The binder covered a patch of the ABM domain-containing protein from Clavispora lusitaniae where helices, strands and their connecting loops met. This surface mixed charged and small polar groups with aromatic and aliphatic side chains. The binder was an antibody Fv, numbered here sequentially along each chain.

Target sequence: MPPFTPYYAVVFVSKMNDLSDEDAKEYEELATRMSDLATTQSGYLGVDSVRDESKKGITVSYWADLDSIRHWKLNSDHTMARNQRARFYSYCSTKITKVERAYDFSN

Starting design: VH: EVQLLESGGGLVQPGGSLRLSCAASGFTYIVLLMMWVRQAPGKGLEWVSGILVFTGKTVYADSVKGRFTISRDNSKNTLYLQMNSLRAEDTAVYYCAYNVYDKEKKDNISIWGQGTMVTVSS VL: DIQMTQSPSTLSASVGDRVTITCRASQSVYDSLAWYQQKPGKAPKLLIYKASNLESGVPSRFSGSGSGTEFTLTISSLQPDDFATYYCQQGILPRTFGQGTKVEIK

In the starting design, heavy-chain F54 lay against target strand residues Y7, L45 and Y62. The third heavy-chain loop met target S42, G43, A64, D65, D67 and S68, while the light chain reached target D36, T40 and S42. All structures and binding changes described here were computed, reflecting how a prediction rated each interface, and none was measured.

The first mutant combined heavy-chain L52W with light-chain G91H, and predicted binding improved. Neither original residue had held a steady contact. The broad tryptophan ring now rested on target T39 and Y44, the histidine grazed target T40, and light-chain S32 gained a hydrogen bond to that threonine. The added contact surface plausibly helped, although the shares of the two substitutions could not be separated. The pair became the running best.

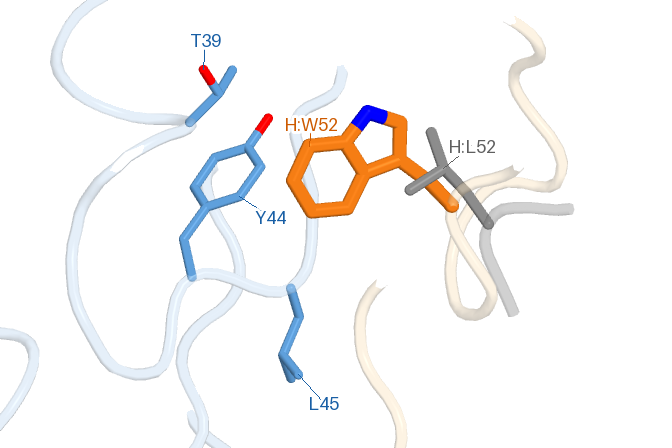
Heavy-chain L52W beside target T39, Y44 and L45, with the old side chain gray, the new one orange and target residues blue. Throughout, dashed lines are the polar contacts of just the one model drawn; the text counts only contacts that most of the models share.

Engineered into the running best, heavy-chain G56R and N108D with light-chain S32L and S52D greatly loosened predicted binding. The complex could not be modelled reliably, so the new contacts were unknown. Heavy-chain N108 had touched target S42 and hydrogen-bonded to the backbone of G43. Aspartate lacks the amide that can donate such a bond, and leucine could not repeat the bond from light-chain S32 to target T40. The other two positions had made no steady contact.

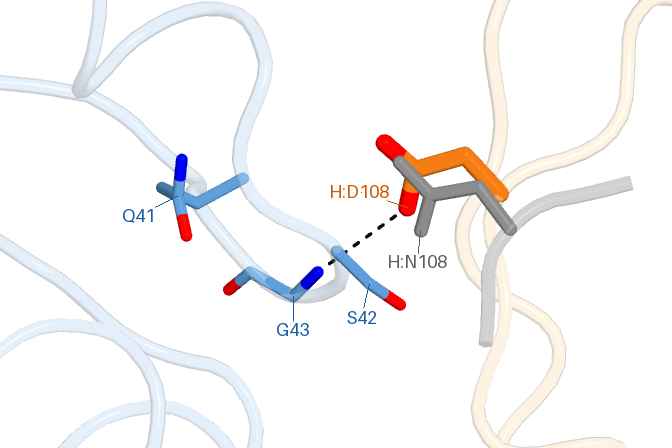
Heavy-chain N108D with target Q41, S42 and G43.

Versus the running best, the mutant with heavy-chain K106R and light-chain Y30D and K50Q was predicted to be much the weaker binder. Arginine kept the salt bridge to target D67 and added a hydrogen bond to S42. The aspartate paired with target R33, replacing the tyrosine's contact with L37, and the glutamine bonded to the target backbone at T40, where lysine had bonded to S42. Exposed polar pairs compete with water and may have been poor compensation for an aromatic contact.

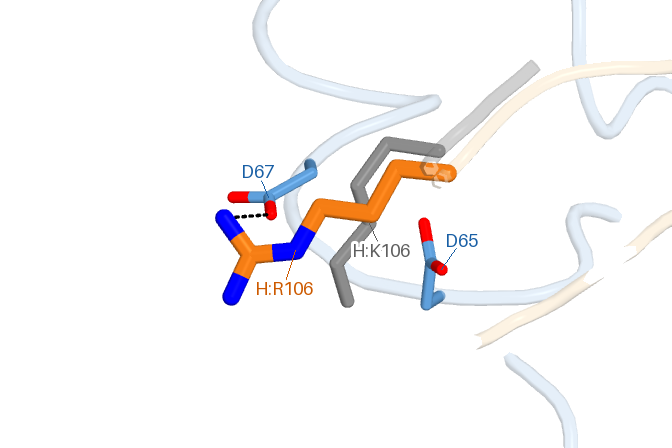
Heavy-chain K106R with target D65 and D67.

Given heavy-chain M34E and light-chain I92L, the next mutant was expected to roughly equal the running best in binding. Heavy-chain position 34 made no steady contact either way, and leucine sat against target D36 as its isomer had. Light-chain Y30 gained a contact with target R33, to no evident benefit, and the pair was not adopted.

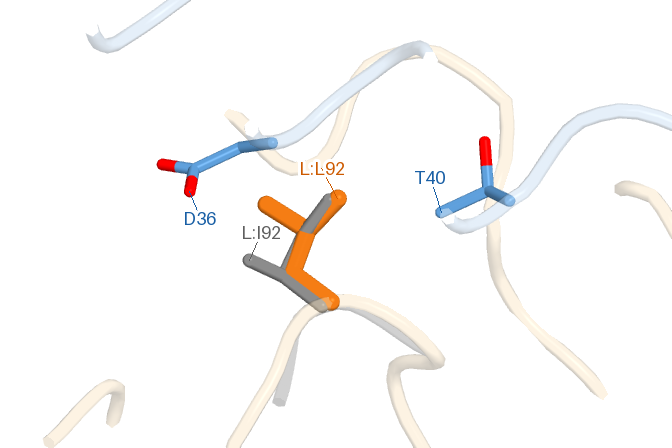
Light-chain I92L with target D36 and T40.

Introduced together, heavy-chain Y29F and M34E and light-chain S32V and I92L were a predicted improvement for binding. Since M34E and I92L had been neutral as a pair, the gain pointed to Y29F, S32V or their interplay with that pair. Heavy-chain position 29 held no steady contact. Valine gave up the serine's hydrogen bond to target T40 but stayed against it, perhaps suiting the threonine's methyl group. Light-chain Y30 again reached target R33, and all four substitutions entered the running best.

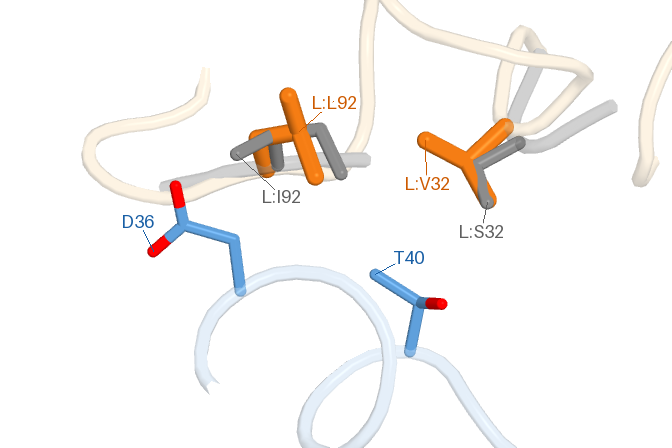
Light-chain I92L and S32V with target D36 and T40.

Within the binding region, heavy-chain Y101W and K106D with light-chain Y30N strongly disfavored predicted binding. No dependable placement of the binder emerged. Heavy-chain Y101 had fitted against target S42, G43, A64 and D65, hydrogen-bonding to the last, and tryptophan was larger and lacked its hydroxyl. K106D put a negative charge where lysine had paired with target D67, while Y30N removed the ring lying on target R33 and L37. Any of these could have contributed.

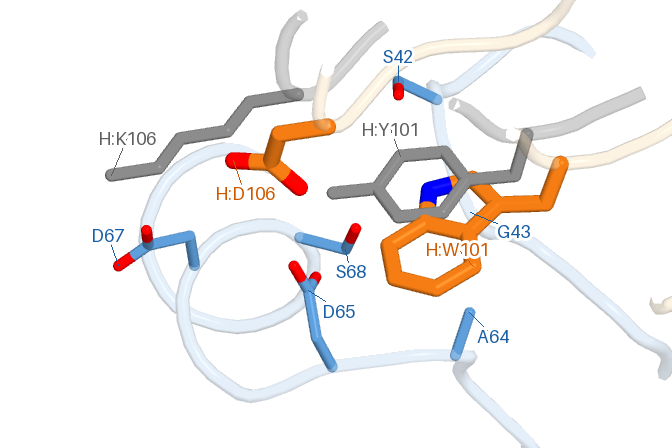
Heavy-chain Y101W and K106D with target S42, G43, A64, D65, D67 and S68.

For heavy-chain Y101K and D107L, the computed verdict was far worse binding. Again the binding geometry was too uncertain to read. A lysine might have seemed suited to target D65, but its flexible chain offered no flat face for the G43 and A64 surface. Leucine, meanwhile, could not replace the hydrogen bond from heavy-chain D107 to target S42.

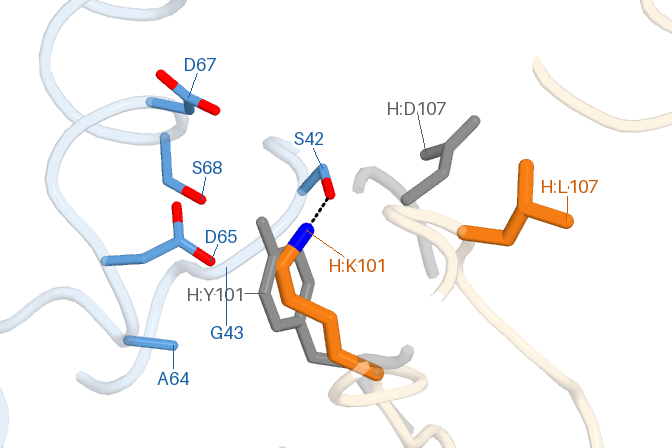
Heavy-chain Y101K and D107L with target S42, G43, A64, D65, D67 and S68.

Built into the running best, heavy-chain W52R, D107Y and N108S with light-chain V32S sharply weakened modelled binding. Arginine still met target Y44 but not T39. Heavy-chain positions 107 and 108 lost their hydrogen bonds and only brushed target S42, and the light-chain serine scarcely reached target T40. New polar contacts from heavy-chain Y101, K103 and K106 to target S68, A64 and D65, respectively, apparently could not offset these losses.

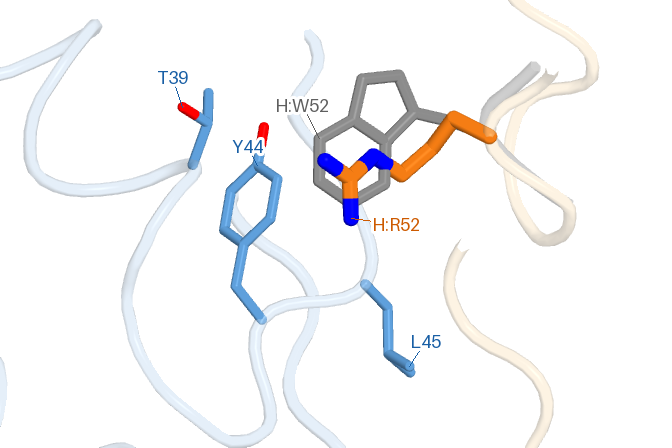
Heavy-chain W52R with target T39, Y44 and L45.

Compared with the running best, the mutant carrying heavy-chain F54V, T55A and Y101F and light-chain L92M was predicted to be the weaker binder. Valine kept the target partners of F54, alanine added target Y62, and methionine added target T40. Without a hydroxyl, however, F101 lost the hydrogen bond to target D65, and it no longer touched S42. Heavy-chain W52, K106 and N108 also lost packing while heavy-chain I30 gained some, suggesting a less favorable seating overall.

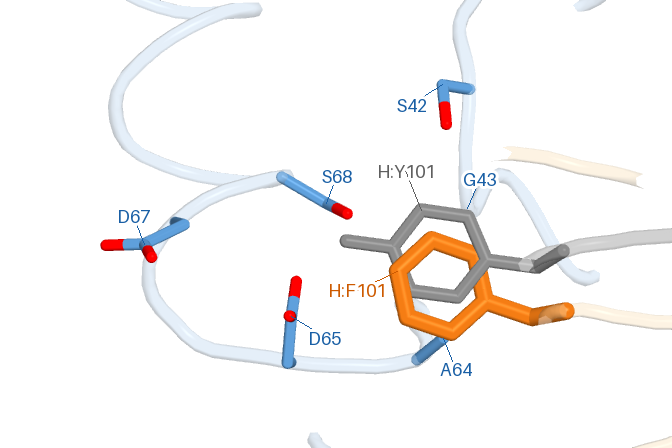
Heavy-chain Y101F with target S42, G43, A64, D65, D67 and S68.

With heavy-chain W52L, F54L and N108S, the mutant was expected to fall far short of the running best in binding. L52 left target T39 and Y44 and merely skimmed L45, while the shorter S108 lost the bond to the target G43 backbone. L54 retained target Y7, L45 and Y62. Smaller side chains probably filled the site less well, despite new contacts from heavy-chain L32 and T55 and light-chain Y30.

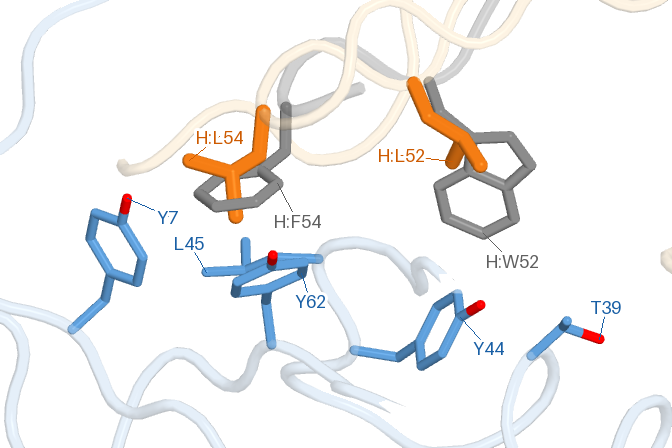
Heavy-chain F54L and W52L with target Y7, T39, Y44, L45 and Y62.

Introduced into this binder, heavy-chain K103N and N108H with light-chain Y30F were a predicted setback for binding. Phenylalanine preserved the contacts with target R33 and L37 and reached T79, and heavy-chain position 103 remained peripheral. Histidine made no steady contact in place of N108, and heavy-chain D107 lost its bond to target S42. A looser hold on that target loop was the likeliest cause, even though heavy-chain K106 gained a salt bridge to target D65.

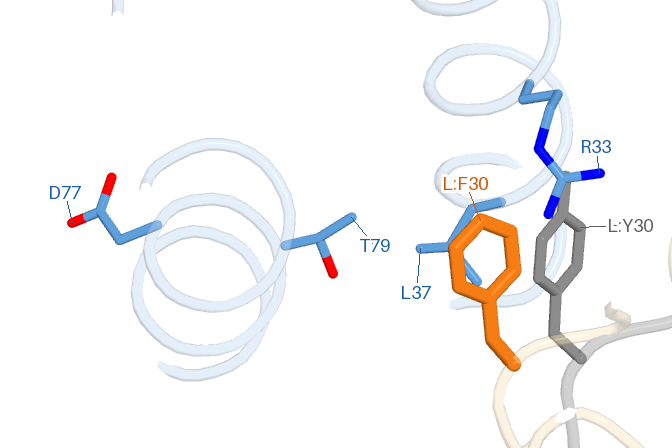
Light-chain Y30F with target R33, L37, D77 and T79.

Heavy-chain I30P and light-chain Y30S, both in the binding loops, disfavored predicted binding. Proline lost the isoleucine's faint contacts with target L45 and A64. Serine left target R33 and hardly reached L37, consistent with a need for a large ring against that helix, though proline could also have altered its own loop.

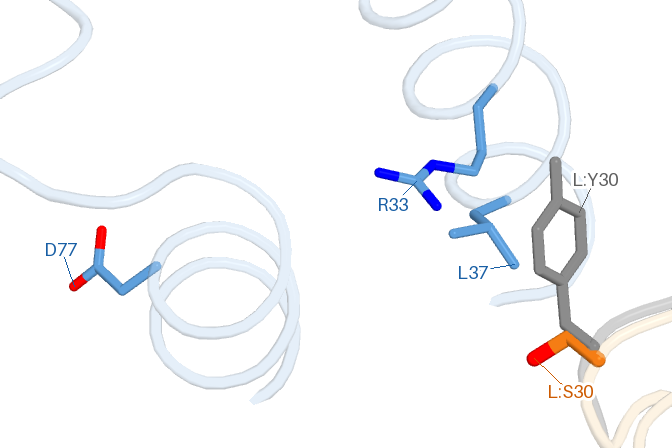
Light-chain Y30S with target R33, L37 and D77.

The computed verdict on heavy-chain I30L, L32F and T55I was much poorer binding. Each new side chain made firmer or wider contact with the target: L30 with T5, Y7 and A64, F32 with L45, and I55 with V47, D48 and Y62 in place of G46. Yet heavy-chain F54 lost target Y62, and heavy-chain Y101 lost its packing against target S42 and D65. Bulk at the rim seemed to have pushed these central rings out of position.

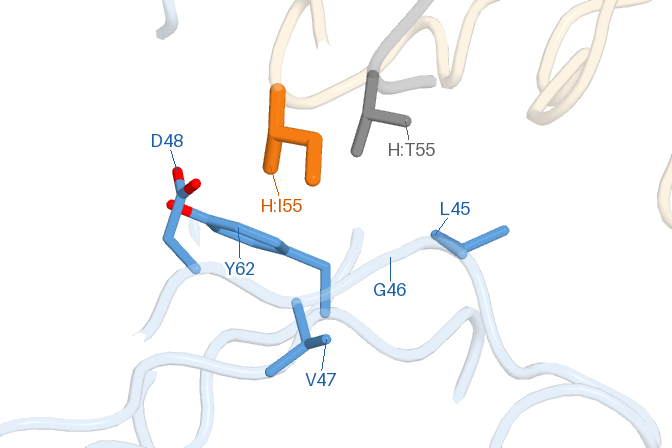
Heavy-chain T55I with target L45, G46, V47, D48 and Y62.

Engineered into the running best, heavy-chain L32I, F54Y and K103R with light-chain L92W loosened predicted binding. Isoleucine settled on target L45, arginine bonded to the target A64 backbone, and tryptophan spread across target D36, L37 and T40. However, Y54 lost target Y62, and light-chain Y30 lost target L37, perhaps displaced by the tryptophan. New contacts again appeared to come at the expense of established ones.

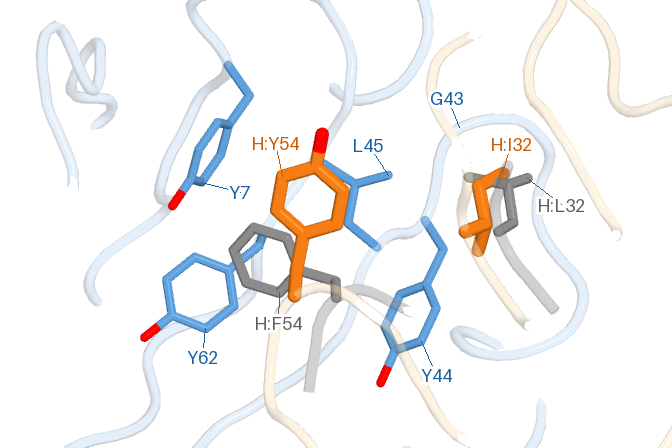
Heavy-chain F54Y and L32I with target Y7, G43, Y44, L45 and Y62.

Versus the running best, the mutant with heavy-chain T55S, N99V and S110E was predicted to be the stronger binder. Serine gave up the threonine's contact with target G46, and positions 99 and 110 had no steady target contact before or after. The contacts therefore did not explain the gain, which may have involved the shape of the heavy-chain loops. All three substitutions were carried forward.

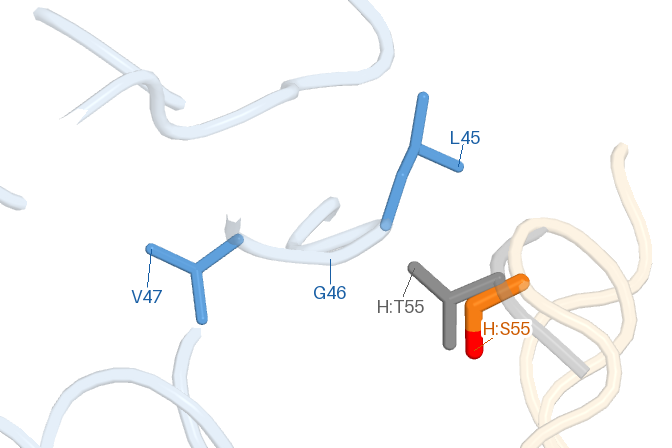
Heavy-chain T55S with target L45, G46 and V47.

Given heavy-chain L32P, W52L and N108S and light-chain V32G, the mutant was expected to bind far less well than the running best. Proline lay against target L45, but L52 and S108 held no steady contact, and glycine left target T40 almost uncovered. The binder shifted. Heavy-chain I30 and D107 gained packing, while heavy-chain Y101 lost it at target S42 and D65, as did K106 at D67. Trimming several supports at once had probably unseated the interface.

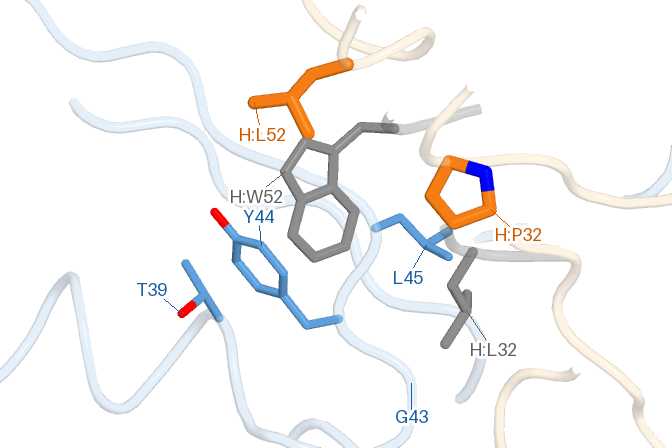
Heavy-chain L32P and W52L with target T39, G43, Y44 and L45.

Introduced together, heavy-chain W52Y and F54Y and light-chain L92M were a large predicted setback for binding. Y52 exchanged the tryptophan's packing on target T39 and Y44 for a hydrogen bond to the T39 backbone. Y54 kept target L45 but lost Y7 and Y62, while methionine added target L37. Both mutants containing F54Y had lost Y62, suggesting that the hydroxyl fitted this strand surface poorly.

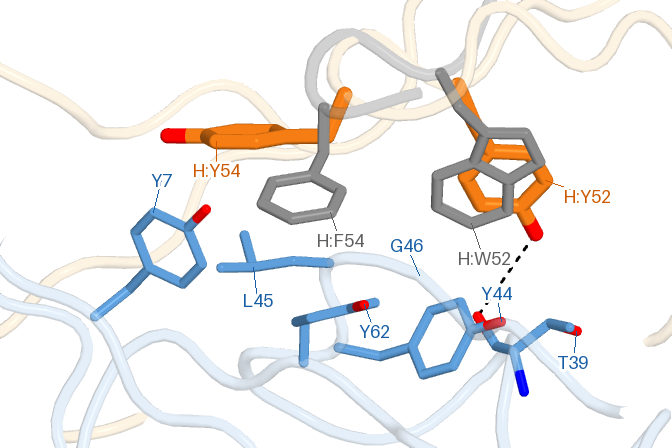
Heavy-chain F54Y and W52Y with target Y7, T39, Y44, L45, G46 and Y62.

The best design overall carried heavy-chain Y29F, M34E, L52W, T55S, N99V and S110E, with light-chain S32V, G91H and I92L. It was predicted to bind far better than the starting design, and its interface was modelled with confidence.

Final design: VH: EVQLLESGGGLVQPGGSLRLSCAASGFTFIVLLEMWVRQAPGKGLEWVSGIWVFSGKTVYADSVKGRFTISRDNSKNTLYLQMNSLRAEDTAVYYCAYVVYDKEKKDNIEIWGQGTMVTVSS VL: DIQMTQSPSTLSASVGDRVTITCRASQSVYDVLAWYQQKPGKAPKLLIYKASNLESGVPSRFSGSGSGTEFTLTISSLQPDDFATYYCQQHLLPRTFGQGTKVEIK

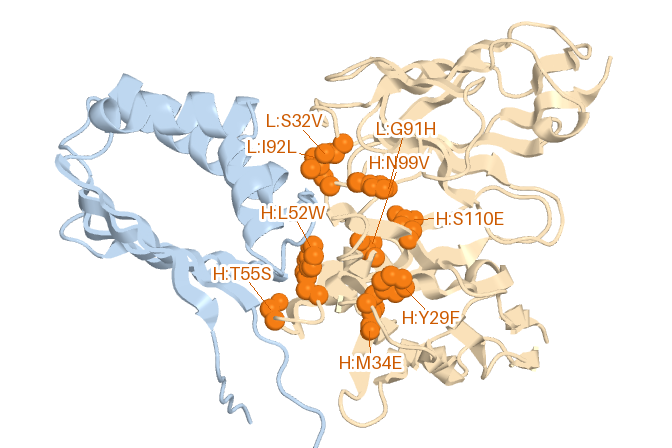
The whole final complex, with the target pale blue, the binder pale orange and side chains that differ from the start as orange spheres.

Every mutant changed several positions, so preferences at any one remained inferences. On that basis, the predictions favored well-fitted aromatic rings: heavy-chain W52 over target T39 and Y44, heavy-chain F54 on target Y7, L45 and Y62, and heavy-chain Y101 across target S42, G43 and A64 with its hydroxyl available to D65. They also favored polar partners, namely heavy-chain D107 and N108 for target S42 and the G43 backbone, and heavy-chain K106 for target D67. Along the target helix, they favored a ring at light-chain position 30 against R33 and L37, a compact valine at light-chain 32 against T40, and leucine or isoleucine at light-chain 92 beside D36.

The predictions disfavored shrinking the aromatic anchors, adding a hydroxyl to heavy-chain F54, replacing heavy-chain N108, placing an acid opposite target D67 and crowding the rim with bulk. Extra contacts generally brought no predicted benefit when they cost the central residues their fit.